# Designing a minibinder for proline–tRNA ligase

The target is a bacterial proline–tRNA ligase.

Target sequence: MQVVVVPVRAEREPAVLERARRLLVELGGRFRVKLDDREEYTPGWKFNEWEMRGVPVRVELGPRDLQEGRAVVVARDAEGQRRSVPLESLADAVASELEAIQARMLDRARAFLEAHTAPARDYADAVERIRQRQGFVGVRWCGDQSCEDRLREDSGGSPRVIPGEPVEGPCLVCGRAARAIVYFARAY

Starting binder: MSKSSKIIDLAMELEKAVEKSGEKDDKKNTLKLIIAIIIYYMPDSDDIEGLKELKDMLEFIIAEYSGNPEIVKIARDIIKLIEELIDEQ

Modelled complex:
């Protein structure tokens, strides 16, 4: 479930629920979407329920939103920050928010690694830490297979995470410009 | 076996399930990093902040990959064990 649509104050304006049902169909072509039109629960209760379930994006639609041709988009990790967007751009706004949430989660995972590992100081340090199974070792890498192969042979480890973040500085193996940090570990 | 060891075994299963999936490489990168953290840097059982962070990362995996029942099931099994560790302090 990527998106939940929650009509708000729909009891006073039946058109709100009707528009929310159309949003379910419109967004359903691009996303995994659910409509929460349950009348027995307050909006706040629904918001908390879906956040507890890990749904990344919530779309709110109330009478004022409908009248103005807008909807409110809320990301789970935005601490309740709300963004009003035109209905005609809602699908693109949801897509952008899902991408932003993915990027922030990647950054959180990288920060977790940095808090629990020190990058290798030099090649000898990398080899020794990998040999001794001291967890992940971050290695600046130029992208050349020969550098990866040399580190595998010398350390007995292997790369475990696909490089993707830009880095500055020399490849730890050959001294050429690095293109990524690769996290090496030895299997347990 | 300890719960941490069971979590690591489940993370290895999750890694295999992710490799079988047809997901795009950019989406897989975040999953692979989270899985690697669990396999190689499982927080100590008294690191409540670290355990909560891993739980939160796994919940995003479940939401993002809700169309893959194998990935969702394994991730939920890991979360349950993490929750038990948190409750034990």
């Amino acid at each position: 479930m990527q998106v939940v649509v929650v009509p708000v104050r729909a009891e006073r304006e039946p058109a709100v629920l009707e528009r929310a049902r159309r949003l379910l169909v419109e967004l359903g072509g691009r996303f995994r979407v659910k409509l929460d039109d349950r009348e027995e629960y307050t909006p706040g209760w629904k918001f908390n329920e879906w956040e507890m379930r890990g749904v990344p994006v919530r779309v709110e639609l109330g009478p004022r939103d409908l009248q103005e041709g807008r909807a409110v988009v809320v990301a789970r990790d935005a601490e309740g920050q709300r963004r009003s967007v035109p209905l005609e751009s809602l699908a693109d706004a949801v897509a952008s928010e899902l991408e932003a949430i993915q990027a922030r989660m990647l950054d959180r995972a990288r920060a977790f690694l940095e808090a629990h590992t020190a990058p290798a100081r030099d090649y000898a340090d990398a080899v020794e830490r990998i040999r001794q199974r001291q967890g992940f070792v971050g290695v600046r890498w130029c992208g050349d297979q020969s550098c990866e192969d040399r580190l595998r042979e010398d350390s007995g480890g292997s790369p475990r995470v696909i490089p993707g973040e830009p880095v500055e500085g020399p490849c730890l193996v050959c001294g050429r410009a690095a293109r990524a940090i690769v996290y090496f570990a030895r299997a347990y | 076996m300890s719960k941490s060891s069971k979590i690591i075994d489940l993370a290895m299963e999750l890694e295999k399930a992710v490799e079988k999936s047809g997901e795009k490489d950019d989406k897989k990168n975040t999953l692979k990093l989270i899985i690697a953290i669990i396999i190689y840097y499982m927080p100590d059982s008294d690191d409540i902040e670290g355990l909560k962070e891993l739980k939160d990362m796994l919940e995003f995996i479940i939401a993002e990959y809700s169309g893959n029942p194998e990935i969702v099931k394994i991730a939920r099994d890991i979360i349950k064990l993490i929750e038990e560790l948190i409750d034990e302090q």

All structures and changes in binding described here come from computation, not measurement.

## The contact face of helices 2 and 3

With the starting binder as the template, what does mutating tyrosine 41 to phenylalanine in helix 2 do?

Result: Predicted affinity is lower. Tyr41 rests against target Leu113, His116, Gly135 and Phe136, and hydrogen-bonds to Thr117 and the Phe136 backbone. Losing its hydroxyl may cost those bonds, though the mutant cannot be placed reliably.

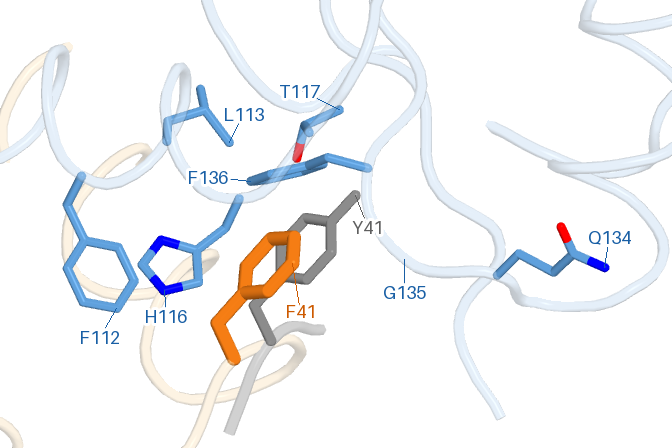
Tyrosine 41 (old side chain, gray) to phenylalanine (new, orange), with target residues including His116, Thr117 and Phe136 in blue. In every panel, a dashed line is a polar contact in that particular model; the discussion ignores those that don't recur across predictions.

What about tyrosine 40 to leucine in helix 2, with aspartate 56 to glutamate in helix 3?

Result: The pair is predicted to weaken binding. Tyr40 touches target Phe136 and Tyr188 and hydrogen-bonds to Arg160, while Asp56 forms salt bridges with target Arg76 and Arg108. Leucine lacks the ring and hydroxyl, and glutamate holds its charge farther out. Either could matter, but their positions are uncertain.

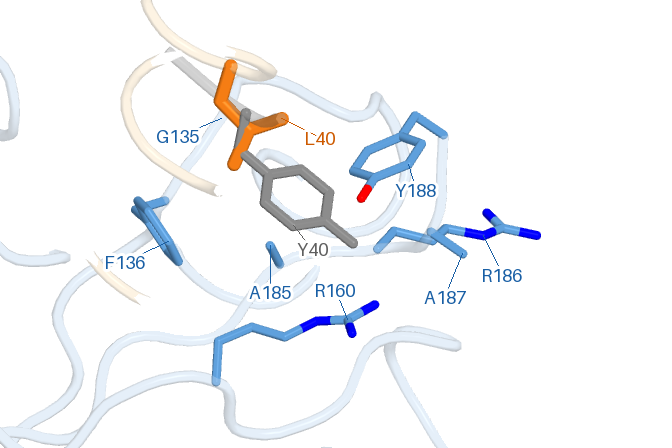
Tyrosine 40 to leucine, beside target Phe136, Arg160 and Tyr188.

How do proline 43 to valine, methionine 57 to tyrosine and alanine 63 to aspartate fare together?

Result: This mutant comes out behind in the prediction. In helix 2, Pro43 only grazes target Phe112. In helix 3, Met57 lies against target Met105 and Ala109, and Ala63 against target Pro56. A rigid ring or an acid may fit these nonpolar spots poorly, but no dependable structure confirms it.

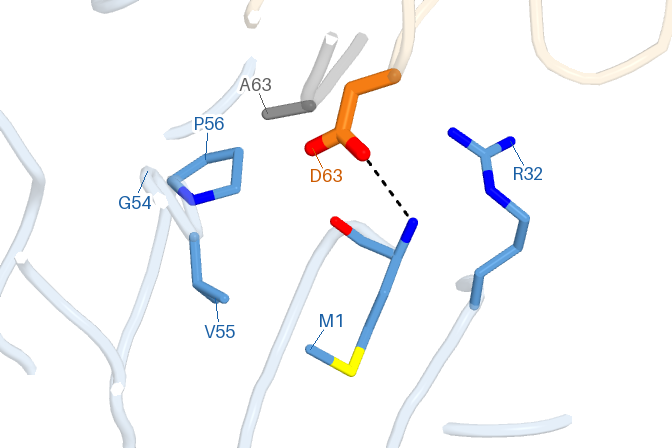
Alanine 63 to aspartate, near target Arg32 and Pro56.

What follows from aspartate 26 to asparagine and alanine 36 to glutamine, both in helix 2?

Result: Predicted affinity is higher, and both mutations enter the template. Position 26 has no lasting target contact in either form. Ala36 touches target Phe136, whereas the longer, polar Gln36 hydrogen-bonds to target Arg160. That bond is a plausible cause, although neither mutation is tested alone.

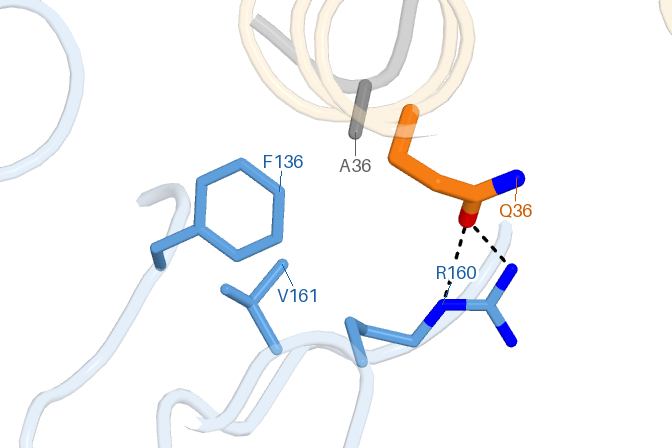
Alanine 36 to glutamine, with target Phe136, Arg160 and Val161.

How does helix 3 respond to aspartate 56 to glutamine plus phenylalanine 60 to tyrosine?

Result: The mutations are predicted to destabilize the complex. Glutamine lacks the charge that pairs Asp56 with target Arg76 and Arg108. Tyrosine adds a hydroxyl where Phe60 meets a partly hydrophobic target patch including Pro56, Ile101 and Met105. Both are possible costs, with the mutant's placement unresolved.

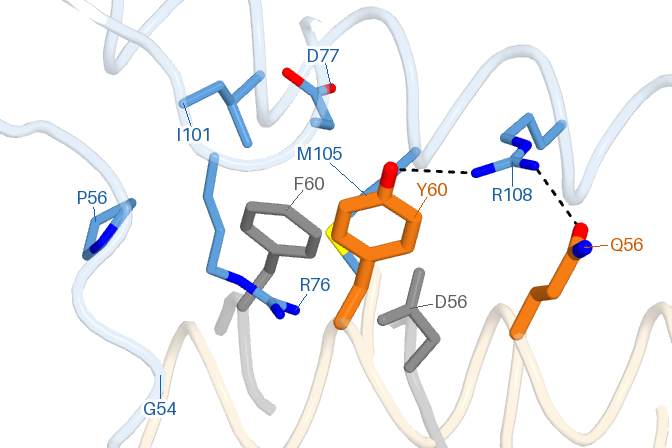
Aspartate 56 to glutamine and phenylalanine 60 to tyrosine, near target Arg76, Met105 and Arg108.

And glutamate 53 to glutamine with methionine 57 to tyrosine, on the same helix?

Result: Predicted affinity is far lower. Glu53 forms a salt bridge with target Arg108, and flexible Met57 fits among target Met105, Arg108, Ala109 and Phe112. No trustworthy arrangement emerges for the mutant, so lost charge and added bulk both remain suspects.

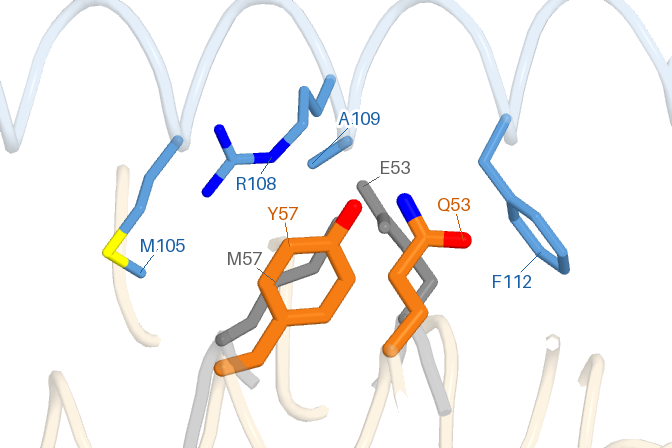
Glutamate 53 to glutamine and methionine 57 to tyrosine, beside target Met105, Arg108 and Phe112.

Does leucine 33 to isoleucine in helix 2 make a difference?

Result: Predicted affinity is about unchanged, and the template keeps leucine. Both hydrophobic side chains touch target Ala109 and Val161, though isoleucine misses Arg110. Binder Tyr40 loses its hydrogen bond to target Arg160 while binder Tyr41 and Glu64 gain others, so the changes may cancel.

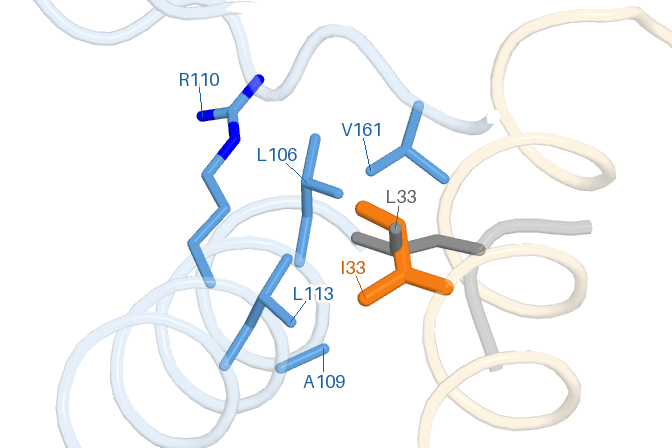
Leucine 33 to isoleucine, with target Ala109, Arg110 and Val161.

## Toward the helix ends

What happens with proline 43 to methionine, at the end of helix 2?

Result: The mutant is predicted to bind more tightly and becomes the template. Pro43 leans on target Phe112, while Met43 reaches target Tyr188. Binder Ile34 also gains contact with target Met105, and Tyr41 with target Phe112. A longer side chain and freer backbone may let the helix settle better.

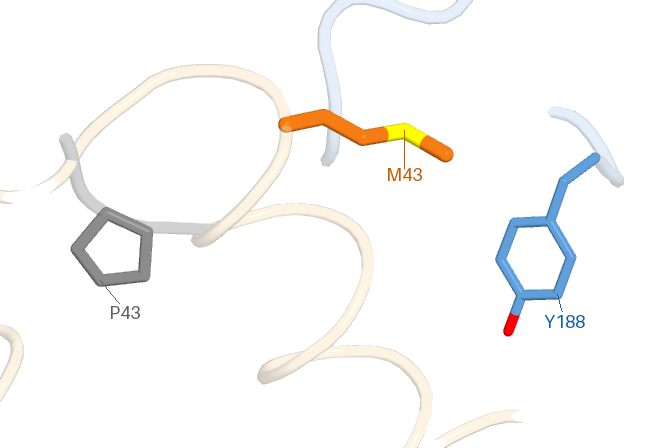
Proline 43 to methionine near target Tyr188, with the old binder overlaid on the new pose.

What does alanine 63 to arginine do, late in helix 3?

Result: It is predicted to stabilize the complex, and is carried forward. Arg63 keeps alanine's contacts with target Gly54 and Arg76 and adds a salt bridge to Asp77. That attraction seems to outweigh repulsion from nearby target Arg76 and Arg108.

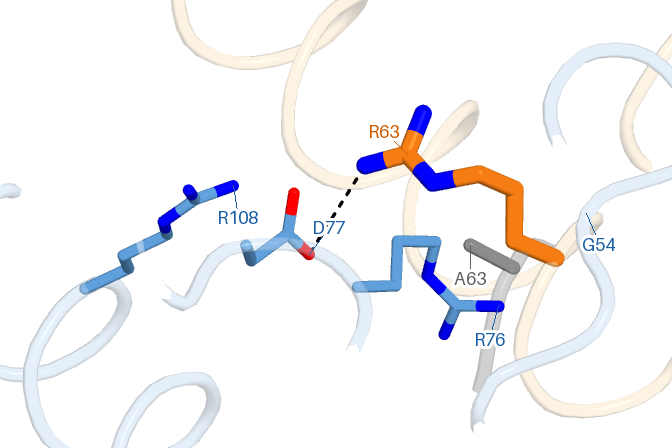
Alanine 63 to arginine, among target Gly54, Arg76, Asp77 and Arg108.

What if tyrosine 40 to phenylalanine and glutamate 53 to glutamine accompany arginine 63 to alanine?

Result: The mutant comes out far behind in the prediction. Phe40 retains target Phe136 but loses tyrosine's other contacts, including a hydrogen bond to the Arg186 backbone. Gln53 drops a hydrogen bond to target His116, and Ala63 gives up the bridge to target Asp77. These polar losses may add up.

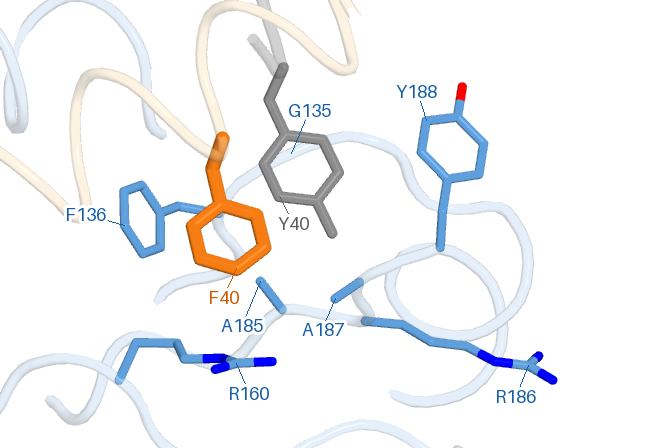
Tyrosine 40 to phenylalanine, near target Phe136, Arg186 and Tyr188.

## The hydrophobic patch and its edges

How do leucine 33 to tyrosine and tyrosine 41 to phenylalanine fare alongside arginine 76 to glutamate in binder helix 4?

Result: Together they are predicted to strengthen binding, and all join the template. The larger Tyr33 keeps target Ala109 and Val161, leaves Phe136, and adds Leu106, Arg110 and Leu113. Phe41 keeps target Phe112 and adds His116, while binder position 76 makes no persistent contact either way. By now Tyr41 has no hydrogen bonds to the target, which may make its hydroxyl easier to lose than before, or the other mutations may compensate.

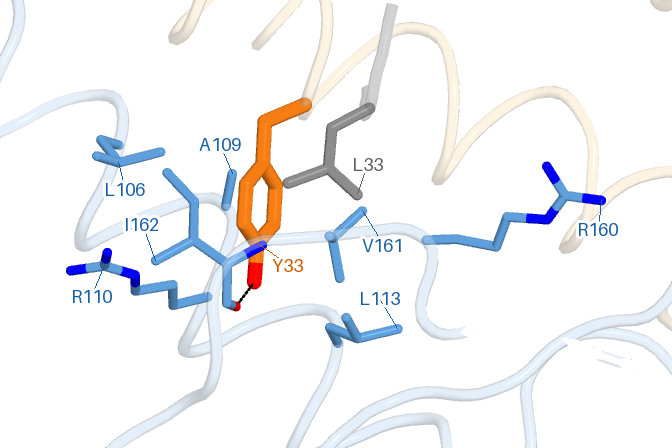
Leucine 33 to tyrosine, with target Leu106, Arg110, Leu113 and Val161.

What about aspartate 44 to glutamate, in the loop after helix 2?

Result: This mutant is predicted to bind much more weakly. Glu44 keeps target Gln134 and adds a hydrogen bond to the Gly135 backbone, which does not explain the drop. Farther away, binder Met57 loses target Met105 and Arg108, suggesting that the local gain disturbs packing elsewhere.

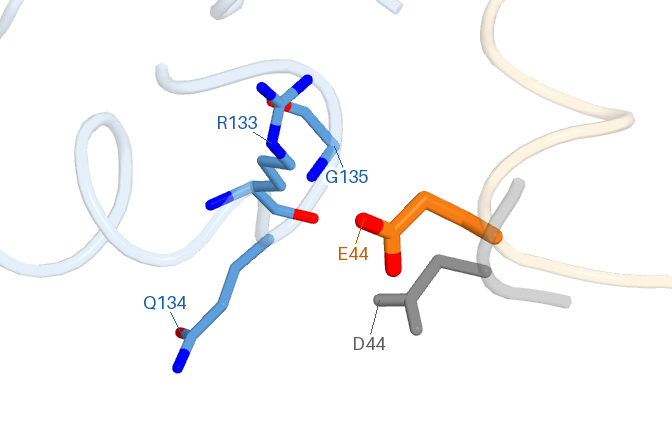
Aspartate 44 to glutamate, beside target Arg133, Gln134 and Gly135.

What is the effect of isoleucine 61 to valine in helix 3?

Result: Predicted affinity is much lower. Ile61 touches target Met105, but valine, one carbon smaller, does not hold that contact. Binder Ile34 loses it too. Uncovering this methionine probably costs more than a new hydrogen bond from Gln36 to the target's Arg160 backbone repays.

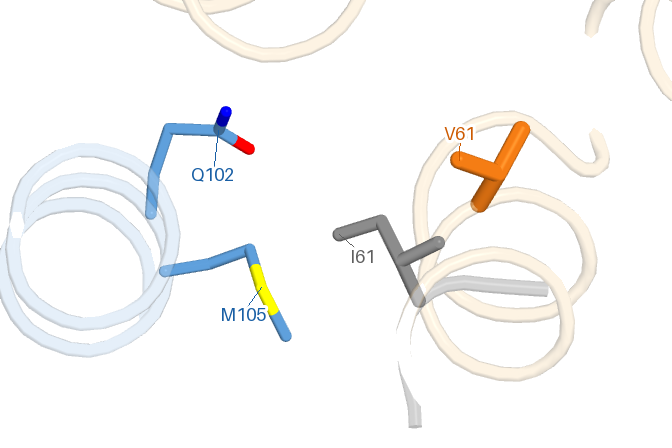
Isoleucine 61 to valine, near target Gln102 and Met105.

How does helix 2 take threonine 30 to isoleucine with tyrosine 33 to phenylalanine?

Result: The pair is predicted to destabilize the complex greatly. Thr30 lies against target Met105 and Leu106, whereas Ile30 meets target Gln102 instead. Phe33 keeps tyrosine's partners, and binder Ile8 loses target Tyr188. The shift at position 30 may be responsible, but the missing hydroxyl at 33 cannot be excluded.

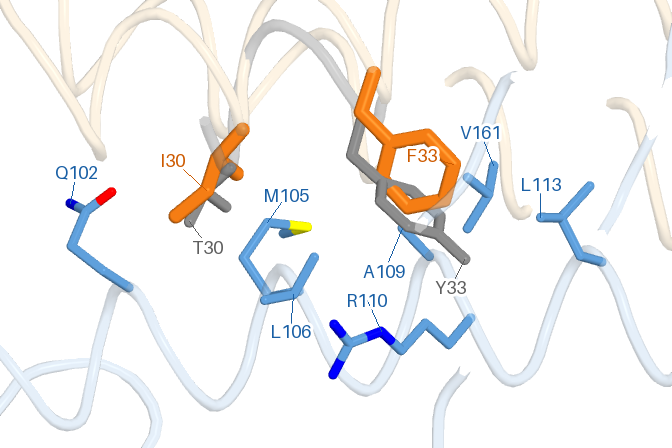
Threonine 30 to isoleucine and tyrosine 33 to phenylalanine, with target Gln102, Met105 and Leu106.

What comes of lysine 27 to asparagine with isoleucine 37 to valine, also in helix 2?

Result: The mutant comes out ahead in the prediction and becomes the template. Lys27 touches target Gln102 and sits near the like charge of target Arg32, while neutral Asn27 merely brushes Gln102. Val37 keeps target Ala109 and Phe112 but loses Leu113. Met43 gains target Ala185, and Arg63 hydrogen-bonds to the target's Gly54 backbone. Reduced repulsion or a shifted fit could explain the gain.

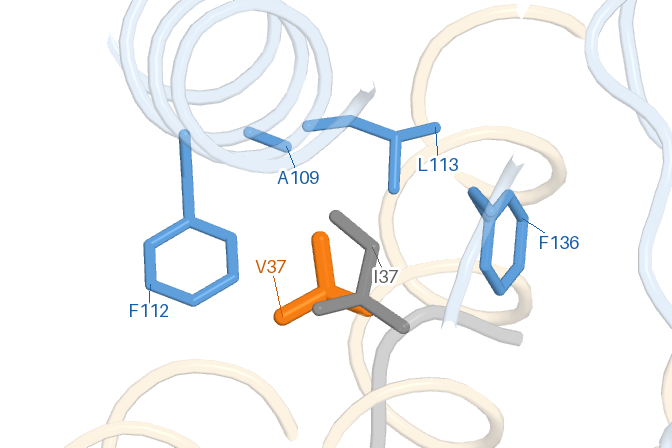
Isoleucine 37 to valine, beside target Ala109, Phe112 and Leu113.

## The whole interface

This template is the best design overall, far ahead of the start in the prediction and with a confidently modelled interface.

Final binder: MSKSSKIIDLAMELEKAVEKSGEKDNNKNTLKYIIQVIIYFMMDSDDIEGLKELKDMLEFIIREYSGNPEIVKIAEDIIKLIEELIDEQ

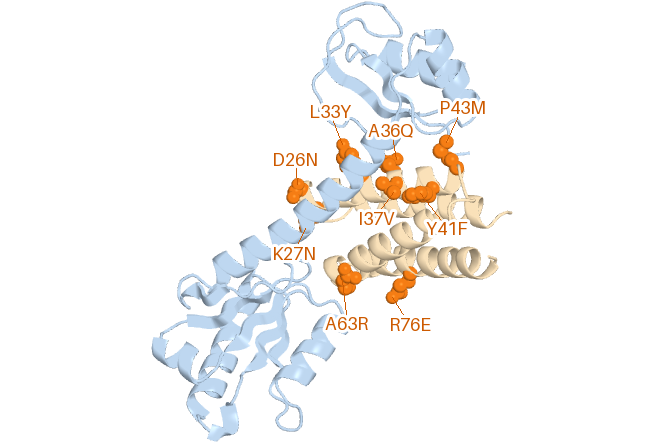
The final complex, with the target pale blue, the binder pale orange and side chains that differ from the start as orange spheres.

The predictions favor a binder that covers the target helix bearing Met105, Ala109, Phe112 and Leu113 with mostly nonpolar side chains. Here these are aromatics at binder positions 33, 40, 41 and 60, aliphatics at 34 and 37, and flexible Met57, with compact Thr30 alongside. The long side chain of binder Met43 extends the cover to target Phe136 and Ala185.

Around that patch, they favor polar partners: glutamine at 36 for target Arg160, acids at 53 and 56 for target Arg108, and arginine at 63 near target Gly54. Among the gains, only Met43 and Arg63 are isolated by single mutations.

They argue against shortening binder Ile61, lengthening Asp44, or otherwise loosening the packing on target Met105. Less certainly, since the mutations come in combinations, they disfavor neutralizing position 53 or 56, replacing Tyr40, and placing tyrosine at 57.